The site on this adenylate kinase from Thermoproteota posed a problem of mixed chemistry. Its helices and loops set aliphatic and aromatic side chains among charged ones, so a partner had to cover hydrophobic surface without stranding polar groups away from water. The binder was a 75-residue miniprotein with three helices. Nothing here was measured: the structures were predicted, and every verdict on binding was drawn from them.

Target sequence: MRHPFKVVVVTGVPGVGKTTVIKELQGLAEKEGVKLHIVNFGSFMLDTAVKLGLVEDRDKIRTLPLRRQLELQREAAKRIVAEASKALGGDGVLIIDTHALVKTVAGYWPGLPKHVLDELKPDMIAVVEASPEEVAARQARDTTRYRVDIGGVEGVKRLMENARAASIASAIQYASTVAIVENREGEAAKAAEELLRLIKNL

Starting binder: SKRPLTAADRAEFDRRFAEIKRRYAALMRAGRPVTEELMLDFLSLAVEYMDNFEIDFFGDEDVTDFAWEIFANFR

In silico complex, binder last:
């Protein structure tokens, strides 16, 4: 059963400008009277890990099983839906800022596996994209450089292709639509307009 | 009894967070997963600041994106 509100997952490779598009979407939705509730999945994973008591007492933390990434993802998704239910009631749109695919030392890790989708039941998965050259340039300017090496422009192209494929595979499980949203330099407002138009047809 | 986060408090957080990110990056370059100790150090830093300061990690993309990364690479 789908939720009484619409659920839209917004994903994209780091550097596509996803956060800017979502900020523009929020402003546009307010102007047009569309009720949005916007969450970041990573924020809920962090909050959930803290609330499960993983760090409440440092002397005891080493006995807690942190290897349960699947349980953490599922619990974060449950908490997102619960918060959205309170904020939206039976109306409006839940926007979930997340990643469909993350490159790890053990290969690609899906951010939208079955146990997450079973909680979210997305009506749409929106993939924000930008030119691979622009994305690679933005990633190169990231001075923290903590991410697994993506491999420049060609690596970005591969990650974007695989992230789109992962998004489609996730969408099939819940008959979600897949929206490809181009975020051209300086045109985040236009990307948000297209996304809102698609959301309004759900 | 949280208090406002001063610029000095934020600079200290940023310094400690940068050290955690450097340790993470070294593991990723070595092709090794995140250790329990590194995960616990990150979570402990987050809790320390959440318990003592008016801070909103939901509005901090660097922290939230890192949280996603470190959990995805934890074994």

Mutations always refer to the binder, and each trial was built on the incumbent, the best design up to that point.

## Trial 1: positions 24, 36 and 64

In the Tyr24→Gln + Glu36→Gln + Thr64→Phe variant, predicted recognition of the target was far poorer than in the starting design. Originally, Tyr24 had rested on target Tyr146, Glu36 had grazed target Arg62, and Thr64 had met target Ser43. The variant could not be placed reliably. Crowding by the phenyl ring was one possible cause, but the three effects could not be separated.

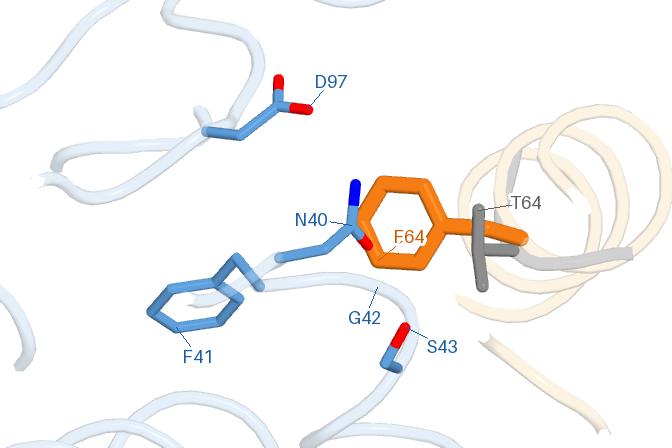
Thr64→Phe overlaid on the earlier pose near target Asn40 and Ser43, with the old side chain gray, the new orange and target residues blue. Here and below, any dashes link polar atoms that lie close in one sampled model; the discussion ignores those that don't recur across predictions.

## Trial 2: positions 40 and 67

When Leu40→Phe + Ala67→Ile was modelled, it came out ahead and became the incumbent. In helix 3, Ile67 packed against target Gly42 and Leu46, which alanine had scarcely reached. In helix 2, Phe40 kept target Ile61 and exchanged Arg62 for Val55 and Arg58, while binder Glu36 gained a salt bridge to target Arg62. Fuller hydrophobic packing probably helped, though neither mutation was tested alone.

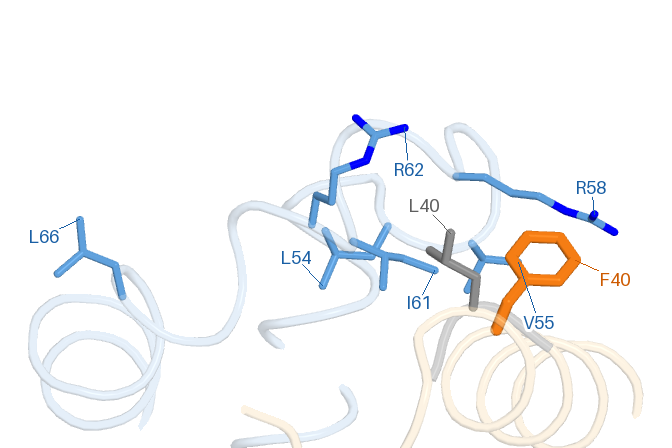
Leu40→Phe near target Val55, Arg58 and Ile61.

## Trial 3: positions 18 and 67

Benchmarked against the incumbent, Ala18→Leu + Ile67→Met ranked about equally for predicted binding and was not kept. Leu18 reached from helix 1 to target Thr144, and Met67 retained target Leu46 while trading Gly42 for Met45. A flexible hydrophobic chain apparently served about as well as a branched one.

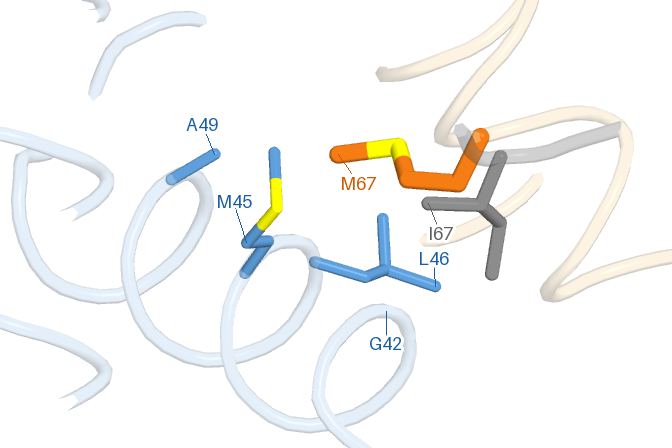
Ile67→Met near target Gly42, Met45 and Leu46.

## Trial 4: positions 24, 59 and 72

Next came Tyr24→Met + Gly59→Leu + Ala72→Gln. Predicted affinity was lowered, and the incumbent stayed. Met24 lost the contact with target Tyr146, and Leu59, in a loop, found no steady partner. Gln72 added hydrogen bonds to target Gln73 and Trp109, but an amide must shed water to make such bonds, so they need not have been a net gain.

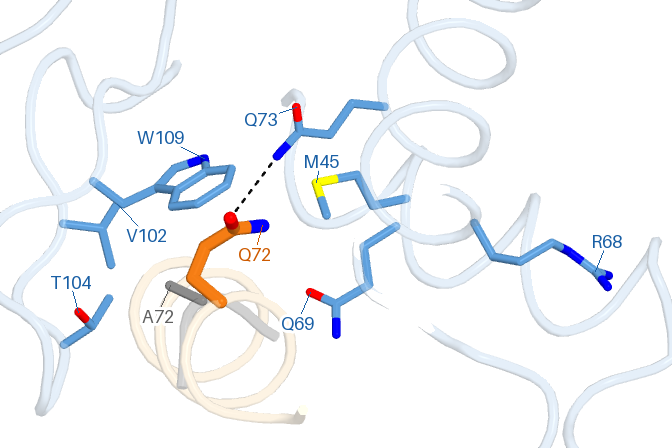
Ala72→Gln near target Gln73, Val102 and Trp109.

## Trial 5: positions 40, 47 and 74

With Phe40→Leu + Val47→Lys + Phe74→Tyr, predicted recognition was greatly improved, and all three were carried forward. Lys47 in helix 2 preserved valine's packing against target Val50 and Val55 and added a salt bridge to target Glu56. Near the C terminus, Tyr74 kept the ring's contacts and hydrogen-bonded to the backbone of target Ile61. The restored Leu40 touched the same residues as phenylalanine had. The gain plausibly came from adding polar bonds while retaining packing.

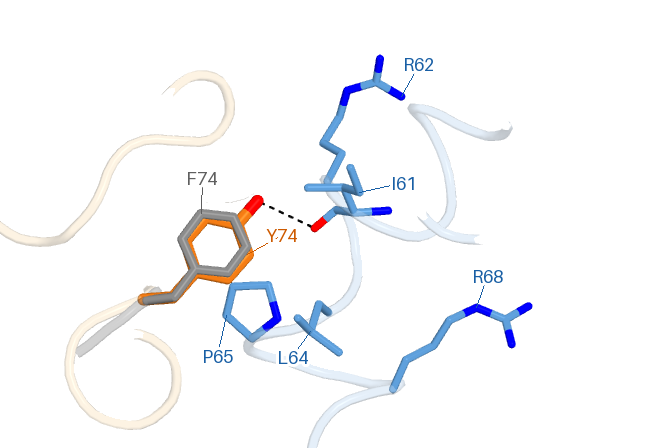
Phe74→Tyr near target Ile61, Leu64 and Pro65.

## Trial 6: positions 50, 58 and 74

Met50→Gly + Phe58→Leu + Tyr74→Phe came out roughly level with the incumbent in the predictions and was set aside. Gly50 gave up target Asp47 and Val50, and Leu58 lost target Ile38. Phe74 lacked the hydroxyl's bond, although its backbone bonded to target Gln69. The tie suggested that the tyrosine hydroxyl was not essential.

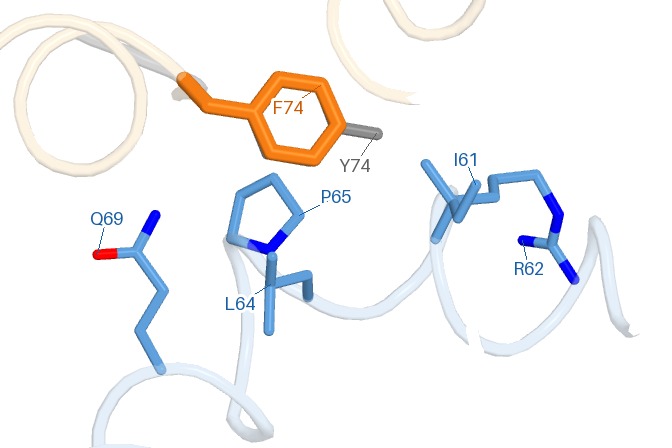
Tyr74→Phe near target Ile61, Pro65 and Gln69.

## Trial 7: position 66

Against the incumbent, Phe66→Asp ranked lower for predicted binding and was dropped. The ring in helix 3 had only brushed target Arg145, whereas aspartate formed a salt bridge with it. Further along, binder Phe71 lost target Leu64 and binder Ala72 lost target Val102. The ion pair may not have repaid this repacking, or aspartate's low helix propensity.

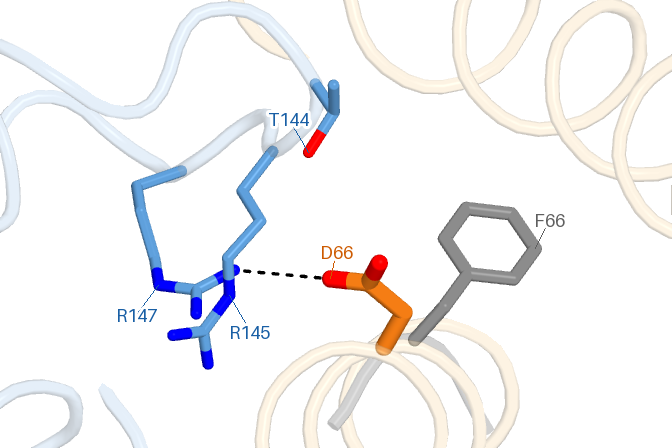
Phe66→Asp near target Thr144, Arg145 and Arg147.

## Trial 8: positions 37, 46 and 61

This trial combined Glu37→Trp + Ala46→Leu + Glu61→Gln. Predicted affinity fell far below the incumbent's, and no trustworthy pose emerged. Glu37 had paired with target Arg58, Ala46 had sat against the target's Leu46, and Glu61 had lightly touched target Thr19 and Arg145. A lost salt bridge or an overfilled alanine site could have been responsible.

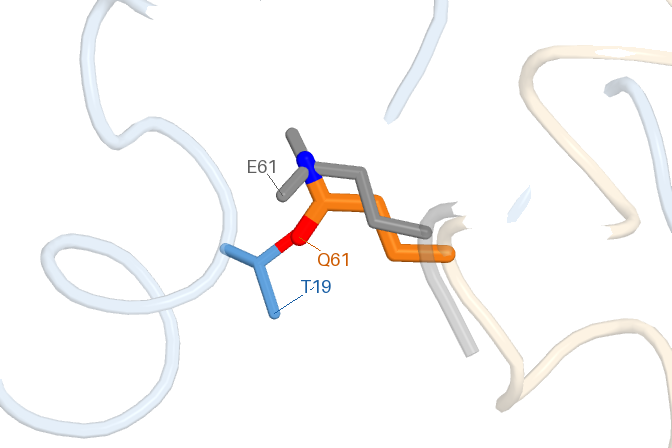
Glu61→Gln overlaid on the earlier pose beside target Thr19.

## Trial 9: position 71

In the Phe71→Gln variant, modelled recognition was poorer than in the incumbent. The ring in helix 3 had lain against target Leu64 and Leu72. Glutamine touched target Met45, Leu64 and Leu66 and bonded to the Leu64 backbone, but left Leu72. An amide was presumably a poor substitute among such nonpolar neighbours.

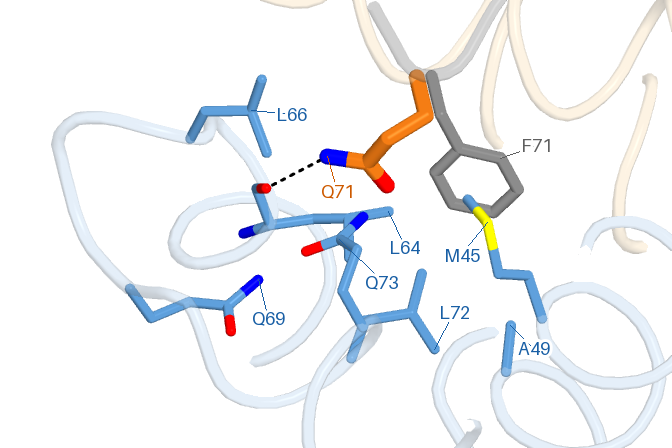
Phe71→Gln near target Met45, Leu64 and Leu72.

## Trial 10: positions 43 and 72

Once modelled, Leu43→Ile + Ala72→Tyr finished far behind the incumbent. Residue 43 in helix 2 shifted from target Leu54 to Val55. Tyr72 kept alanine's partners, target Val102 and Trp109, and added Met45 and a hydrogen bond to Gln73. Elsewhere, salt bridges to target Arg58 and Arg145 disappeared, hinting that the bulky ring or the β-branched isoleucine had disturbed the wider fit.

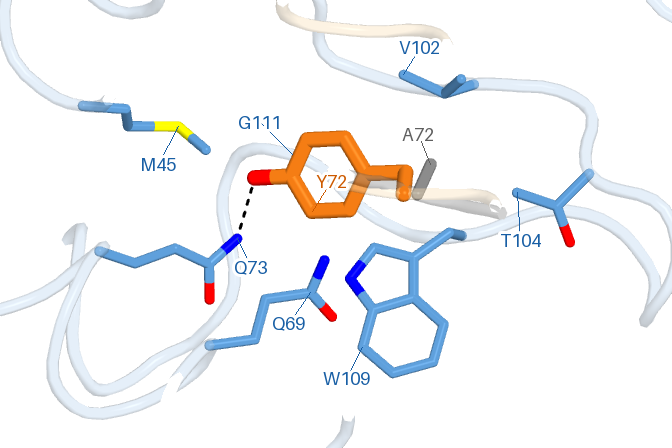
Ala72→Tyr near target Met45, Gln73 and Trp109.

## Trial 11: positions 58, 66 and 68

Phe58→Met + Phe66→Glu + Trp68→Ser ranked about equally with the incumbent for computed binding and was not adopted. Met58 still touched target Ile38 and Val39, and Glu66 only skimmed target Arg145. Serine, however, surrendered tryptophan's broad packing against target Phe41, Met45, His99, Val102, Trp109 and Gly111. The contacts did not explain why this was tolerated.

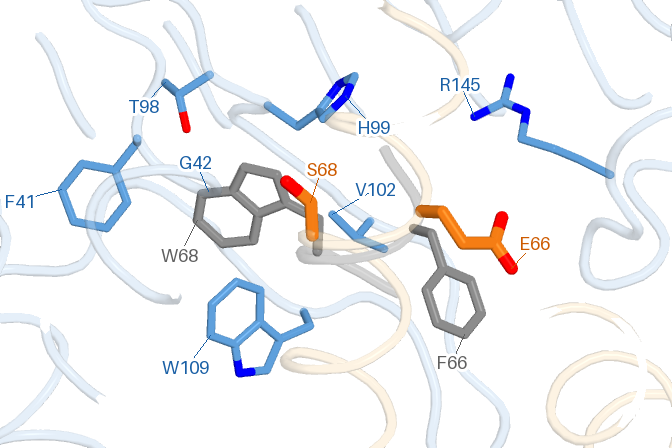
Trp68→Ser and Phe66→Glu with target Phe41, His99, Trp109 and Arg145.

## Trial 12: position 19

Glu19→Asp shortened an acidic side chain in helix 1. Predicted affinity was neither clearly raised nor lowered, and the incumbent stood. Neither residue made steady contact with the target, which probably accounted for the indifference.

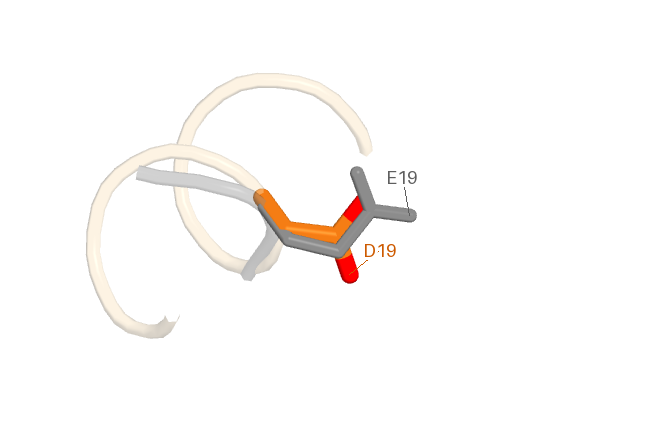
Glu19→Asp, with no target residue close enough to draw.

## Trial 13: positions 21, 28 and 72

In the Lys21→Gln + Met28→Leu + Ala72→Ser variant, predicted recognition roughly equalled that of the incumbent, which was retained. In helix 1, residue 21 moved from target Arg145 to Tyr146, and residue 28 from target Val105 and Tyr146 to Arg147 and Val148. Ser72 held target Trp109 but lost Val102. Unlike glutamine and tyrosine, serine may have been small enough for this position.

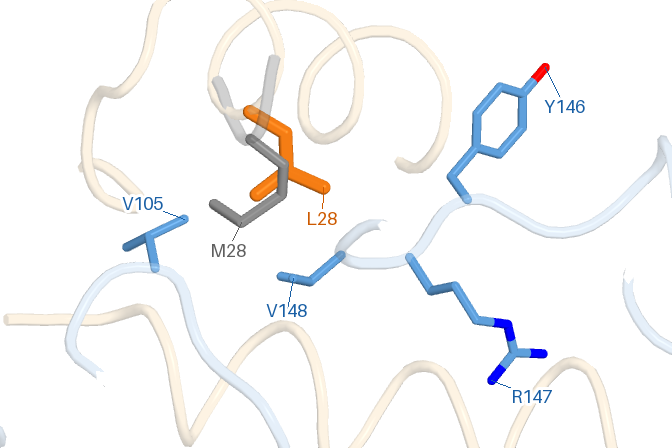
Met28→Leu near target Val105, Tyr146, Arg147 and Val148.

## Trial 14: positions 46, 47 and 58

Ala46→Thr + Lys47→Ala + Phe58→Leu came out far behind the incumbent in the predictions. Thr46 still met the target's Leu46, but Ala47 kept only target Val50, losing Val55 and the Glu56 salt bridge. Leu58, against target Val39 and Asn40, had been tolerated in trial 6. Suspicion therefore fell on the missing lysine, the larger residue 46, or both.

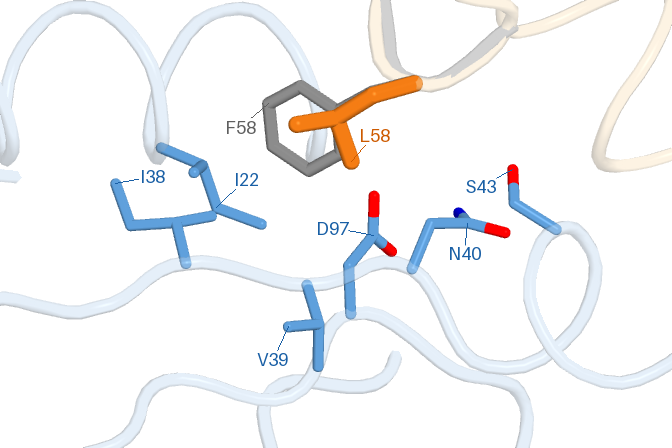
Phe58→Leu near target Ile38, Val39 and Asn40.

## Trial 15: positions 37, 74 and 75

Compared with the incumbent, Glu37→Arg + Tyr74→Gln + Arg75→Phe ranked lower for predicted binding. Charge reversal removed the salt bridge to target Arg58, and Gln74 largely abandoned the ring's seat on target Ile61, Leu64 and Pro65. New packing by Phe75 against target Leu66, Val105 and Ala106 apparently did not compensate.

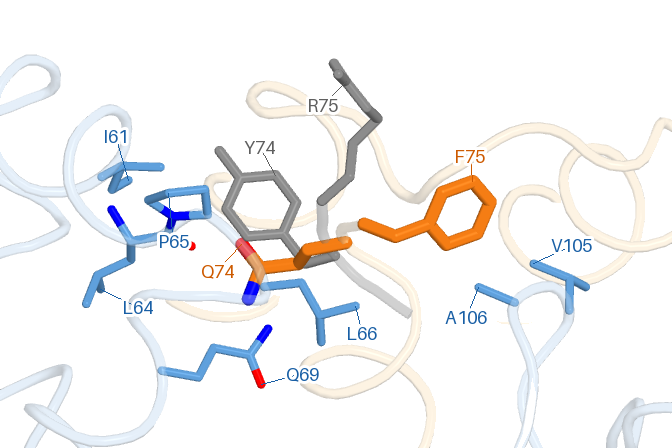
Tyr74→Gln and Arg75→Phe with target Ile61, Leu64, Leu66 and Val105.

## Trial 16: position 58

Phe58→Gly removed a side chain from the loop before helix 3. Predicted affinity was raised, and the variant became the incumbent. Phenylalanine had pressed against target Ile38, Val39 and Asn40, whereas glycine hardly reached Asn40 and Ser43. Binder Lys21, Phe66 and Glu69 gained contact with target Tyr146, although Met28 lost it. Since variants carrying leucine or methionine here had brought no gain, glycine's minimal size or backbone freedom may have let the binder settle better.

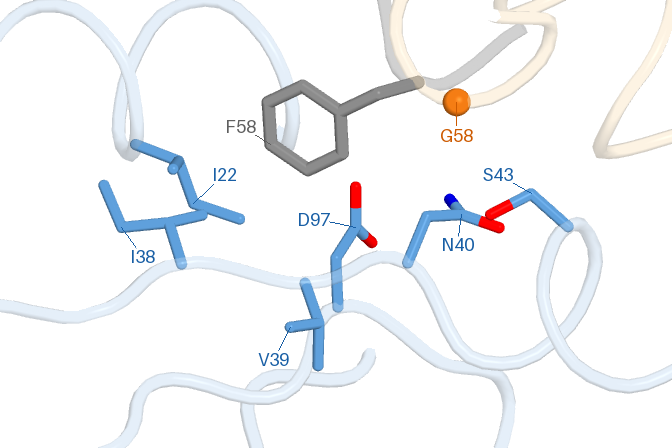
Phe58→Gly near target Ile38, Val39, Asn40 and Ser43.

## Trial 17: position 24

With Tyr24→Ser, modelled recognition was about equal to the incumbent's, and tyrosine was kept. Ser24 lost target Tyr146, as did binder Lys21, Phe66 and Glu69. Binder Met28 regained it and Lys21 bonded to target Thr144, so this target loop seemed to accept alternative arrangements. Loss of Tyr24 alone was thus an unlikely explanation for trials 1 and 4.

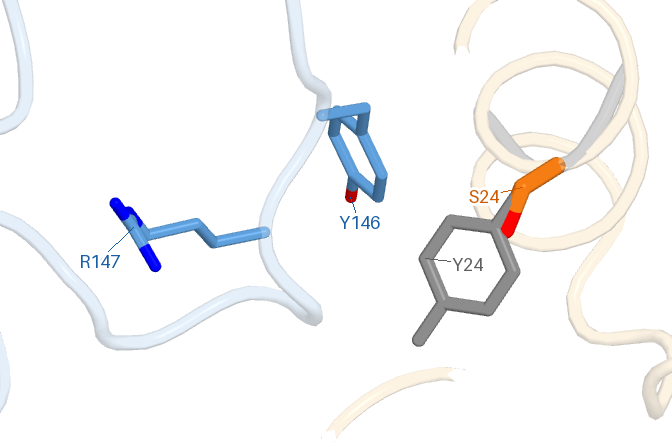
Tyr24→Ser near target Tyr146 and Arg147.

## Trial 18: positions 32 and 39

When Arg32→Lys + Met39→Glu was modelled, it came out far behind the incumbent. Loop residue 32 merely grazed target Val105 in either form. In helix 2, Met39 had packed against target Ile61, whereas Glu39 lay against target Leu64, and binder Glu36 lost its salt bridges to target Arg58 and Arg62. A carboxylate on hydrophobic surface was the likelier cause.

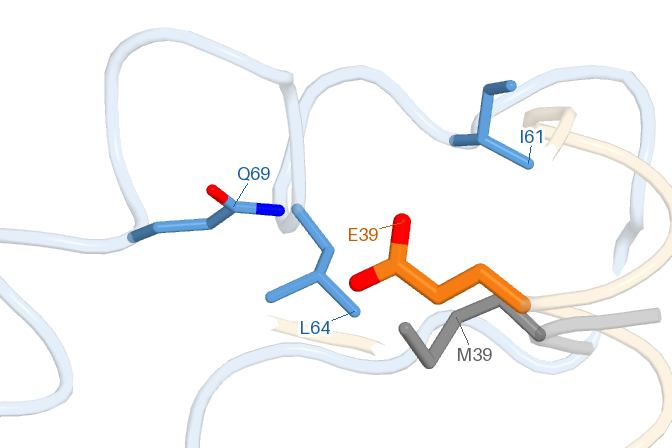
Met39→Glu near target Ile61, Leu64 and Gln69.

## The resulting design

The best design carried Val47→Lys + Phe58→Gly + Ala67→Ile + Phe74→Tyr. It ranked far above the start for predicted binding, with a confidently modelled interface.

Final binder: SKRPLTAADRAEFDRRFAEIKRRYAALMRAGRPVTEELMLDFLSLAKEYMDNFEIDFGGDEDVTDFIWEIFANYR

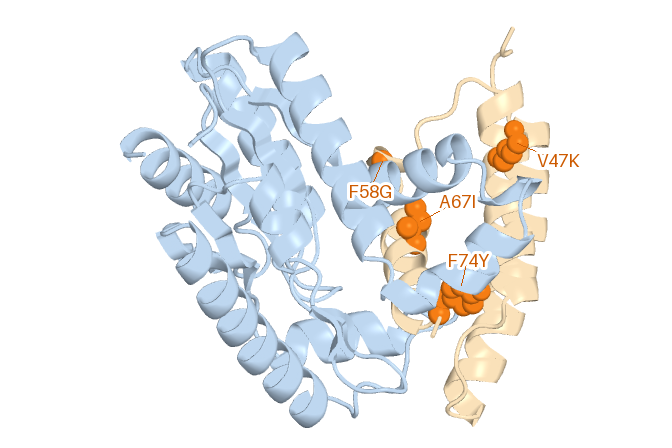
The final complex, with the target pale blue, the binder pale orange and side chains that differ from the start as orange spheres.

## What the predictions favored

The predictions favored a hydrophobic face on binder helices 2 and 3, edged with complementary charges. Binder Met39 and Leu40 covered target Ile61, Ile67 met target Leu46, and aromatic rings at 71 and 74 lay against target Leu64. Acids at 36 and 37 faced the target's Arg58 and Arg62 patch, while Lys47 combined packing with a salt bridge to target Glu56. Glycine was preferred at 58, and small residues appeared to suit 46 and 72, although those two changed only in combinations. Helix 1 was permissive, and even the extensively packed Trp68 was replaceable in one combination.

The changes to avoid were an amide at 71, aspartate at 66 and, on the less certain evidence of combined mutations, a negative charge at 39, loss of Glu37, Lys47 or the ring at 74, and added bulk at 46, 64 or 72. New polar bonds accompanied better predicted binding when the surrounding hydrophobic fit was largely preserved, but were no guarantee of it.